# Designing a nanobody against Glr3844

Our target is the Glr3844 protein from Gloeobacter.

Target sequence: MPGVGGGARIEKNDYPGAAMLDAKDWLKIGAAKFKSADYEGAIKDYNQALLLDPQSASAHCQRGNAFARLRVAQRALEDYNHAIRLDADSAEAHFNRADMRSRMGSTSGALEDYAWVVRLRPSDACARGKLGNAFYRLGQHQEALESYDEALRLDPAYAEVYSNRGLARHKLGDQVGAAADFAAAARWFAEKGDFALHKQAQGNLDKVLRLVG

Starting nanobody: QVQLQESGGGLVMTGGSLRLSCAVSGRISGLFNFAWFRQAPGKEREFVSGMGWYTGTTYSADSVKDRFTISRDKTKNTVYLQMNSLKPEDTAVYYCAATTEPPRPKDTPASEFEYWGQGTQVTVSS

Predicted starting complex, target first:
Amino acid sequence: MPGVGGGARIEKNDYPGAAMLDAKDWLKIGAAKFKSADYEGAIKDYNQALLLDPQSASAHCQRGNAFARLRVAQRALEDYNHAIRLDADSAEAHFNRADMRSRMGSTSGALEDYAWVVRLRPSDACARGKLGNAFYRLGQHQEALESYDEALRLDPAYAEVYSNRGLARHKLGDQVGAAADFAAAARWFAEKGDFALHKQAQGNLDKVLRLVG
Amino acid sequence: QVQLQESGGGLVMTGGSLRLSCAVSGRISGLFNFAWFRQAPGKEREFVSGMGWYTGTTYSADSVKDRFTISRDKTKNTVYLQMNSLKPEDTAVYYCAATTEPPRPKDTPASEFEYWGQGTQVTVSS
């Protein structure tokens, strides 16, 4: 590198590519590393984005996602909390915080975050299903049923939700409805090629059918 | 149907305390957020204090955050507002409100609340 610019100390961003990188550029670079499962590398890029824009809700949320993939739950939660403080209407941050809270056993907190997601994205069948699961874990079986009904209205082929609605119906004493749901779950799991879950749904169907008999 | 019934209002001297109660009848499950609002004569209804039903997380307007405490008793389906160090400026009709909308990190606009009580008068005299 001898002939040009010799001797002058230049900031590490003096080359043209680095001098043009803003916070959004670092987010894109980090996201590419995230997609290739380089979560530690992604975090380094997200740190650069946050250095340039400390108020970036997106950078906090994406760094939180990378920490979650590395199973660093506390740091993931801290980043999701930051993202939500900066943008309370971020459905992605609420969804990811809900998932993390659910895995950690904080079901009431997960329930509230999933409720935010379904408000912000009313056609998100996955969020509706997860809202139902959170209600179910709290023993709120009627509310779980209502959430599962809506998830299945949005996605009639949602095998996991049929199975979970069957469980809720069983808890509510509706064994005929539970049987119908377990049968539907078994059919959709087979259609998806998920034969372990097909077998489980079939087992639940058999159990409930003995109660109807 | 959900119904909210406030009680505990009345006349109190400056510096005194009152505890408002909001009894919830009907289906409380699925109601995520409870709040107290107040409306002084000639003024608009204003947020006082709110609480997420499931988490118990609370938030209060700056004007009352050191004096008023919202709480709940899940076994009685009741929400409370403990009001301490009352001032004449606290004189208002106090309303309990509930919604299926999730709690916000700060106050929730009155327009998001689906269920309202009839209100209870609090009068703080000098």

Every structure and outcome you meet here is computed by a model, and none is measured in an experiment.

## CDR2 and its neighbouring loops

We begin with G52E, numbering sequentially along each chain, and this edit is predicted to destabilize the complex severely. Gly52, in the nanobody's CDR2, only grazes the target's Glu112. The mutant has no reliable pose to inspect, but a glutamate here would plausibly bring both crowding and charge repulsion. The starting design remains the current lead.

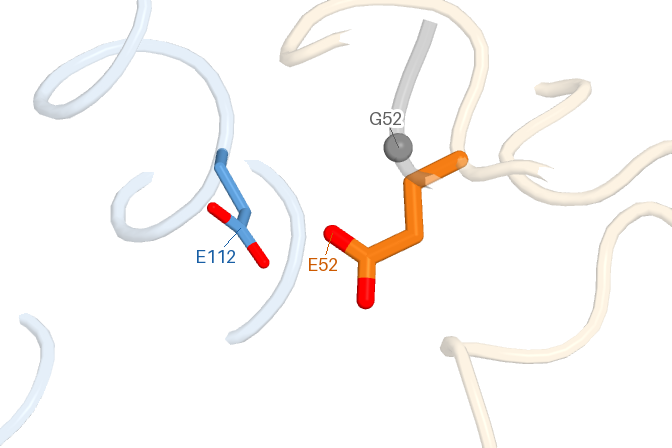
G52E beside the target's Glu112, with the old side chain in gray, the new one in orange and the target in blue. The close-ups each come from a single predicted structure, whose polar contacts are dashed; the description keeps to bonds found in a majority of the models.

Next comes S29T/E101D/P103R, which is predicted to impair binding greatly. In the current lead, Ser29 of CDR1 hydrogen-bonds to the target's Glu143. Over in CDR3, Glu101 forms a salt bridge with the target's Arg119, and Pro103 rests on the target's Glu112. The mutant cannot be placed with confidence, and with three edits at once we cannot assign the blame.

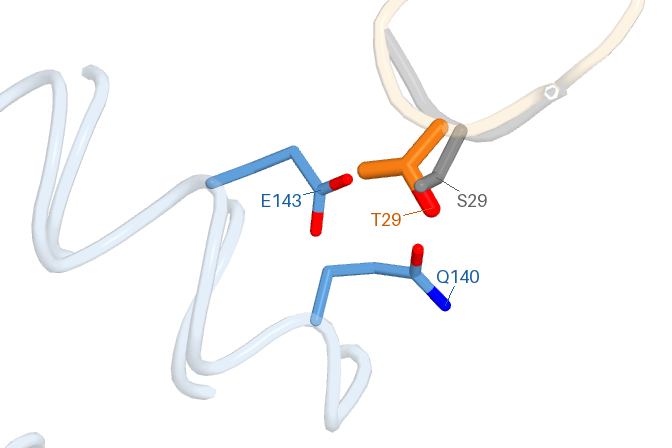
S29T, laid onto the earlier design's pose, with the target's Gln140 and Glu143.

## CDR3 against the target's Trp116

P102S is predicted to be very harmful. The nanobody's Pro102 lies against Ala115, Trp116 and Arg119 on a target helix, and with serine there, no dependable pose emerges. Serine offers less nonpolar surface and frees a backbone that proline restrains, and either change could matter.

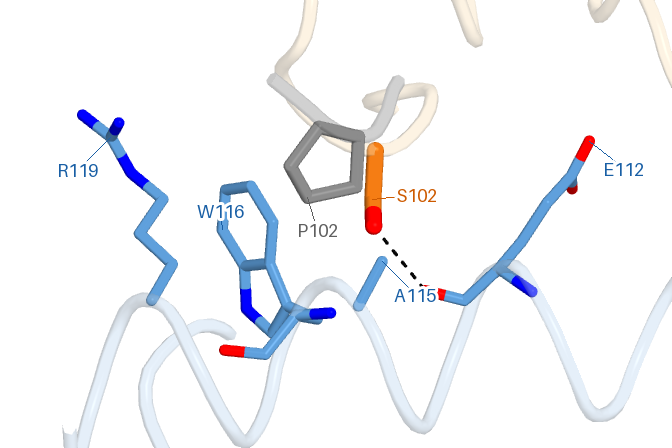
P102S with the target's Glu112, Ala115, Trp116 and Arg119.

Two residues along, R104N is predicted to be highly damaging. The nanobody's Arg104 leans on the target's Trp116 while sitting near the target's Arg119, a like charge. You might expect a neutral residue to relieve that repulsion, yet the binding mode becomes uncertain. Perhaps asparagine is too short to cover the tryptophan.

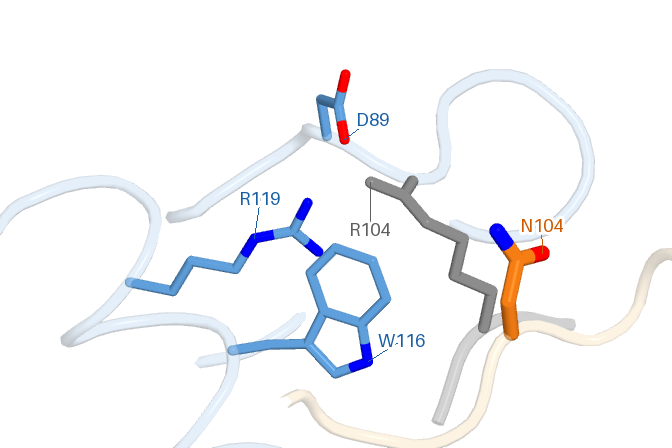
R104N with the target's Asp89, Trp116 and Arg119.

What about R104I? It is predicted to destabilize the complex greatly. Isoleucine is hydrophobic and could in principle suit the target's Trp116, but no convincing pose appears. Nonpolar character alone does not seem to replace arginine.

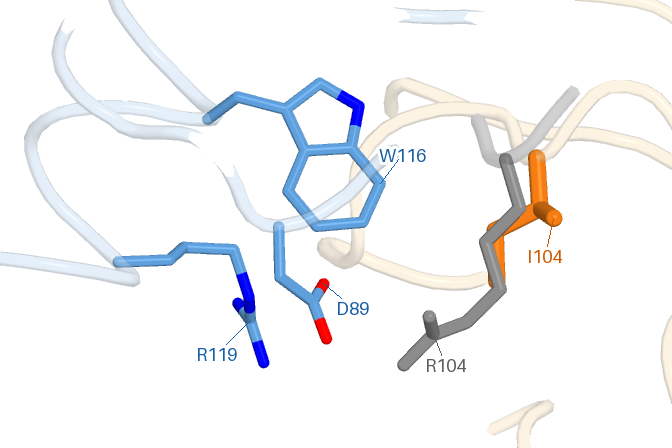
R104I near the target's Asp89, Trp116 and Arg119.

R104L is likewise predicted to impair binding severely. Leucine branches farther from the backbone than isoleucine does, and still the nanobody has no settled position. So branching next to the backbone is unlikely to be the whole problem.

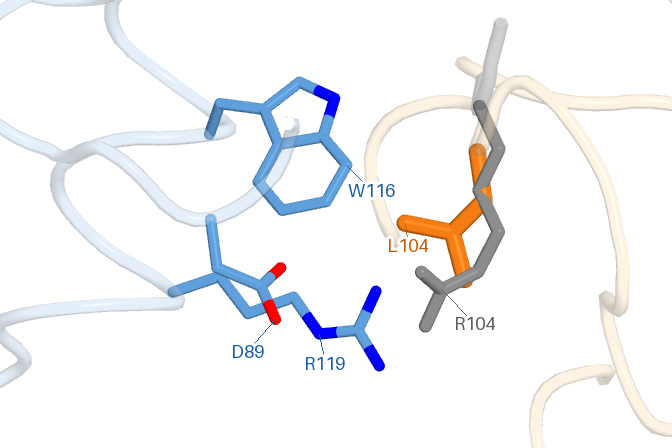
R104L alongside the target's Asp89, Trp116 and Arg119.

With R104T, the prediction is again a very harmful edit. Threonine is small and polar, and it leaves no trustworthy contacts to examine. All four replacements give up arginine's reach and its flat, charged guanidinium group, a natural partner for aromatic rings. We can infer that these features matter beside the target's Trp116, and the current lead keeps Arg104.

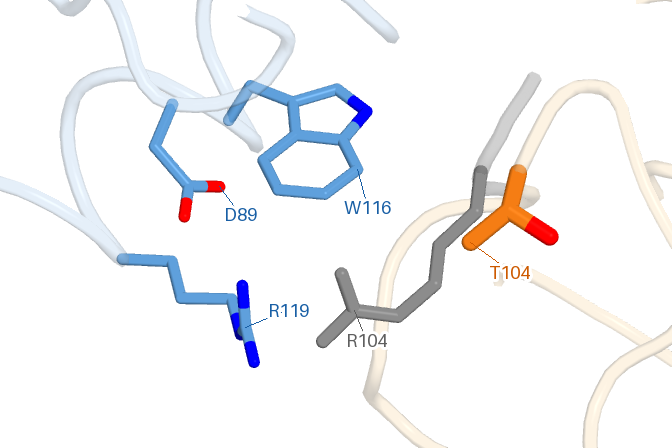
R104T and the target's Asp89, Trp116 and Arg119.

## CDR1 on the target's helices

Moving to CDR1, F32D is predicted to be severely damaging. The nanobody's Phe32 nestles among the target's Leu111, Glu112, Ala115 and Phe135, a mostly hydrophobic patch. The mutant's placement is unresolved, but aspartate would presumably pay to bury its charge there, and next to another acid at that.

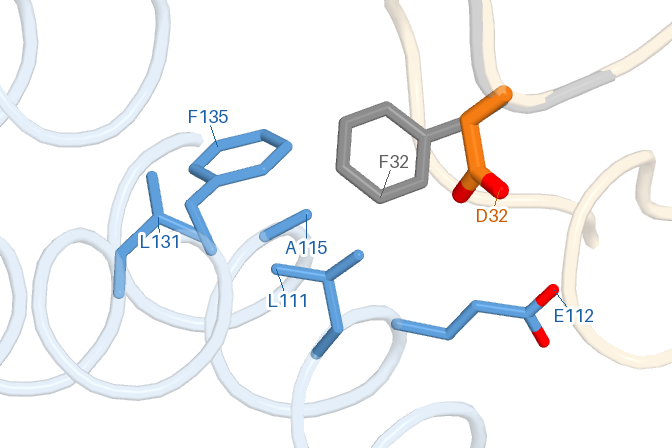
F32D, laid onto the earlier design's pose, with the target's Leu111, Glu112, Ala115, Leu131 and Phe135.

In the same loop, R27N is predicted to impair binding, though less drastically. The nanobody's Arg27 forms salt bridges with the target's Glu143 and Glu146, whereas asparagine merely brushes Glu143. Elsewhere, the nanobody's Arg104 gains a salt bridge to the target's Asp89, and its Tyr54 loses contact with the target's Leu138. The missing charge pairs probably drive the result, and Arg27 stays.

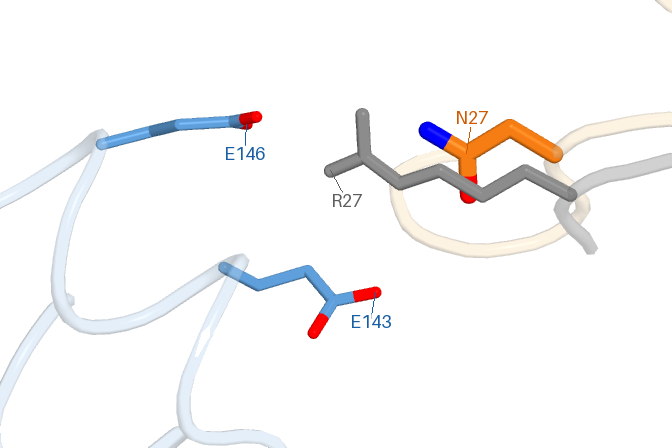
R27N opposite the target's Glu143 and Glu146.

## The CDR3 prolines and the CDR2 tyrosine

Back in CDR3, P102E is predicted to destabilize the complex badly. Glutamate could conceivably pair with the target's Arg119, but no credible pose supports that. Taken with the serine result, this suggests that proline's compact, rigid ring is what suits the target's Ala115 and Trp116.

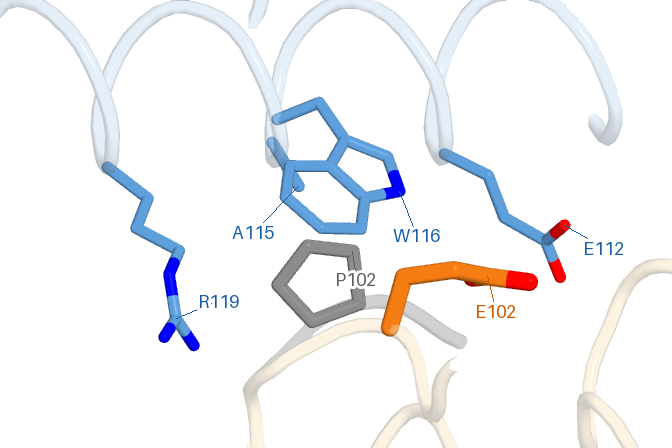
P102E, laid onto the earlier design's pose, with the target's Glu112, Ala115, Trp116 and Arg119.

Now take Y54K in CDR2, which is predicted to be very harmful. The nanobody's Tyr54 lies against the target's Leu111 and Leu138 and makes a backbone hydrogen bond with the target's Ser108. With lysine, the pose is in doubt. A flexible, charged chain is probably a poor substitute for a broad ring against those leucines.

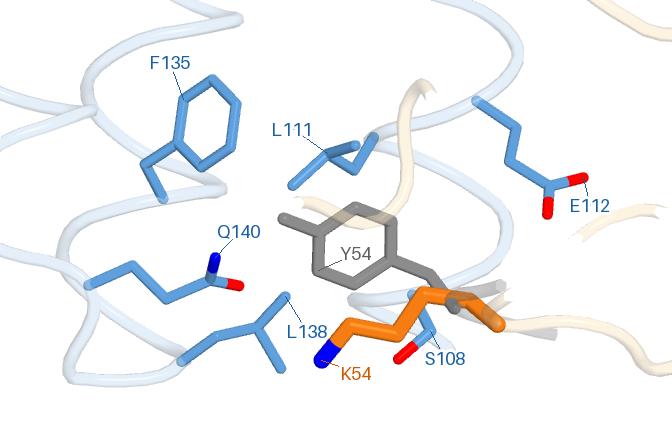
Y54K with the target's Ser108, Leu111, Glu112, Phe135, Leu138 and Gln140.

For P103Q, binding is predicted to be greatly impaired. Besides touching the target's Glu112, the nanobody's Pro103 hydrogen-bonds through its backbone to the target's Trp116. Glutamine could offer the same backbone bond, so these contacts do not readily explain why the mutant has no clear pose. The starting design is still the current lead.

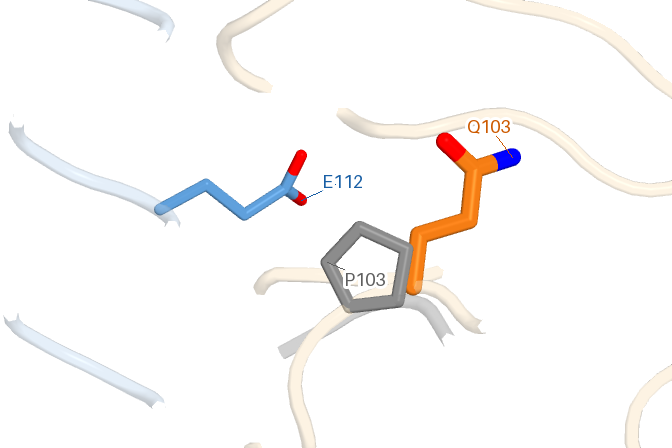
P103Q next to the target's Glu112.

## Around the target's Gln140 and Glu143

S29N, in CDR1, is predicted to improve binding. Serine's hydrogen bond to the target's Glu143 goes, but asparagine keeps contact with that residue and also reaches Gln140 in a target loop. The nanobody's Tyr54 now touches Gln140 and hydrogen-bonds to it as well. The longer polar side chain seems to span this spot better, and the mutant becomes the current lead.

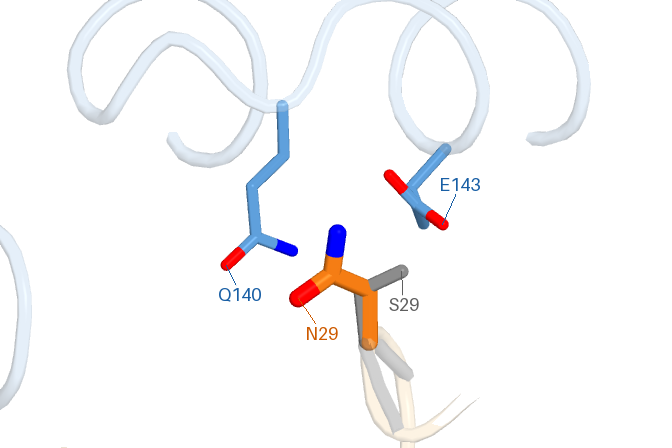
S29N with the target's Gln140 and Glu143.

On that background, Y54Q/P103Q/E112M is predicted to be highly damaging. It removes the CDR2 ring that covers the target's leucines, a CDR3 proline, and the salt bridge from the nanobody's own Glu112 to the target's Arg119. No reliable pose remains. P103Q alone is already predicted to be very harmful in the starting design, so we learn little about the other two edits, and none is kept.

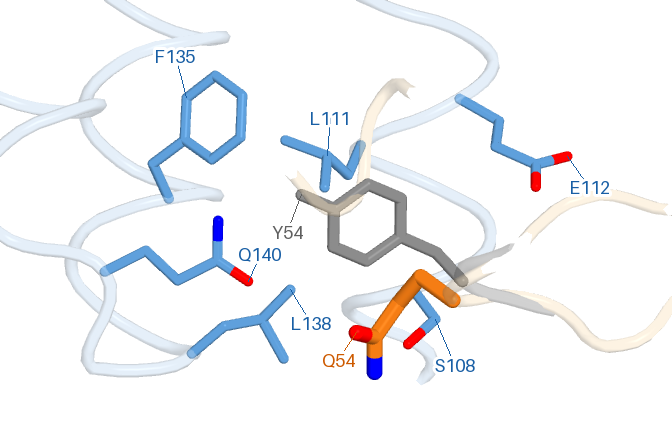
Y54Q, laid onto the earlier design's pose, with the target's Ser108, Leu111, Glu112, Phe135, Leu138 and Gln140.

In CDR1 again, G30R is predicted to stabilize the complex. Glycine only skims the target's Phe135, Gln140 and Glu143, and arginine has similarly faint contact with Glu143 and Glu146. Its positive charge may complement those acids at a distance.

The neighbours shift too. The nanobody's Asn29 gains a hydrogen bond to the target's Gln140, its Tyr54 trades Gln140 for the target's Phe135, and its Arg27 stops packing against the target's Glu143 while keeping the salt bridges. We carry this mutant forward as the current lead.

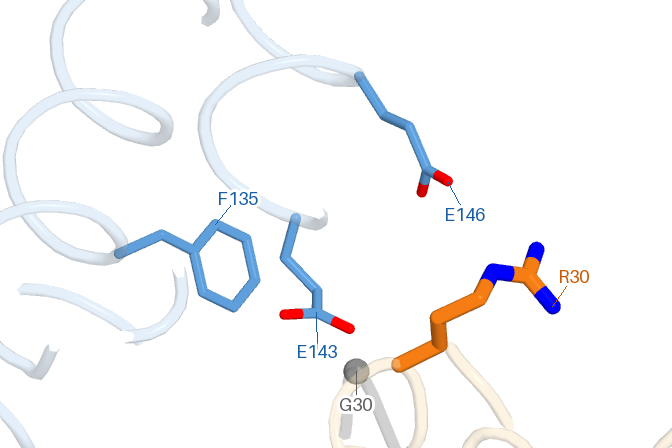
G30R with the target's Phe135, Glu143 and Glu146.

## Along CDR3

The triple mutant E101Y/P103V/P105F is predicted to be advantageous. The nanobody's Tyr101 lies against the target's Arg119, without the salt bridge that glutamate makes. Its Val103 gives up proline's contacts and only grazes the target's Trp116 and Arg119, while position 105 has no lasting target contact before or after.

The gains appear in unedited nanobody residues. Pro102 makes a backbone hydrogen bond with the target's Arg119. Arg104 is no longer close to that like charge, and it now touches the target's Ala88 and hydrogen-bonds to its backbone. The loop may simply sit better, but no single edit can take the credit. All three enter the current lead.

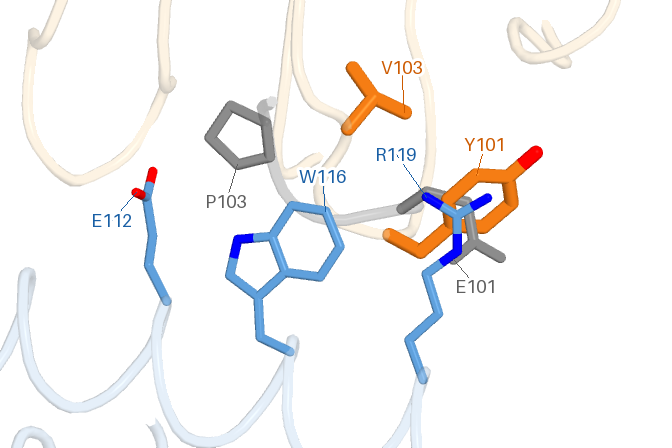
P103V and E101Y with the target's Glu112, Trp116 and Arg119.

Farther along CDR3, D107N is predicted to be harmless, leaving binding about the same. Neither aspartate nor asparagine holds a contact with the target, which may be why losing the charge matters little. The current lead keeps Asp107.

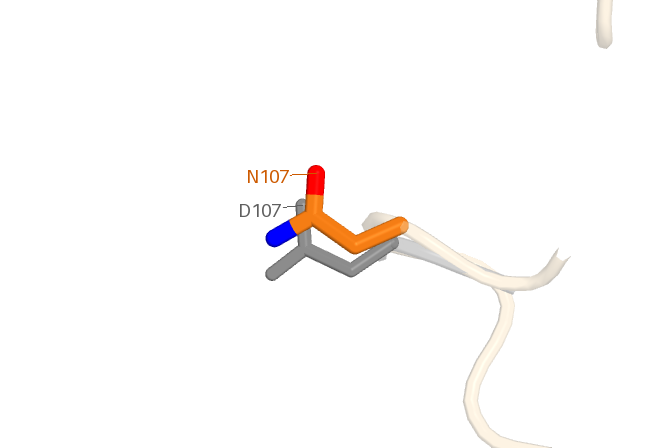
D107N, with no target residue close enough to be drawn.

Near the start of that loop, T99A is predicted to be tolerated, with essentially no change. Neither side chain engages the target steadily, so threonine's hydroxyl appears dispensable. The edit is not carried forward.

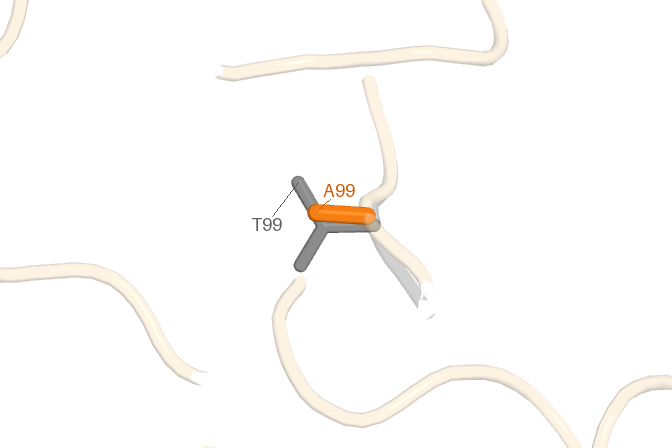
T99A, with no target residue near enough to appear.

## The whole interface

The best design overall carries S29N/G30R/E101Y/P103V/P105F. It is predicted to bind far better than the starting nanobody, and its interface is modelled with confidence.

Final sequence: QVQLQESGGGLVMTGGSLRLSCAVSGRINRLFNFAWFRQAPGKEREFVSGMGWYTGTTYSADSVKDRFTISRDKTKNTVYLQMNSLKPEDTAVYYCAATTYPVRFKDTPASEFEYWGQGTQVTVSS

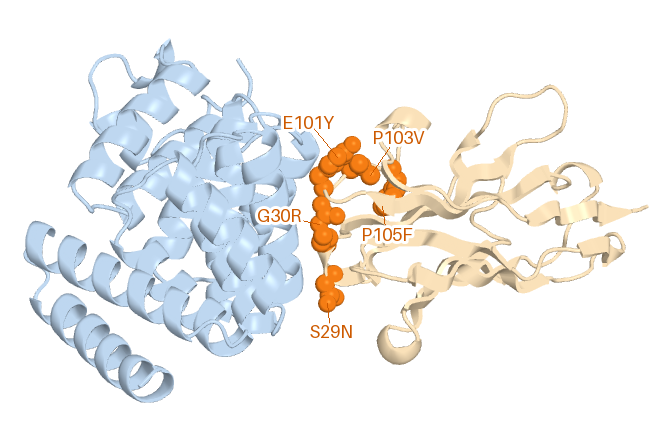
The whole final complex, with the target in pale blue, the nanobody in pale orange and the side chains that differ from the start as orange spheres.

So what does this target want? The predictions favor aromatic side chains at nanobody positions 32 and 54, covering the target's Leu111, Ala115, Phe135 and Leu138. Toward the target's acidic Glu143 and Glu146, they favor arginine at nanobody positions 27 and 30, with asparagine at 29 reaching the target's Gln140.

In CDR3, they favor proline at 102 against the target's Ala115 and Trp116, and arginine at 104, which in the final model touches that tryptophan and pairs with the target's Asp89. The nanobody's Tyr101, Val103 and Phe105 are supported only as a set. Its Thr55 rests on the target's Ser108 and Glu112, and its own Glu112 pairs with the target's Arg119, though neither is tested alone.

As for what to avoid in the nanobody, the predictions argue against swapping those two aromatic rings for charged groups, shortening Arg27 or Arg104, putting polar residues in place of Pro102, and introducing glutamate at 52 or glutamine at 103.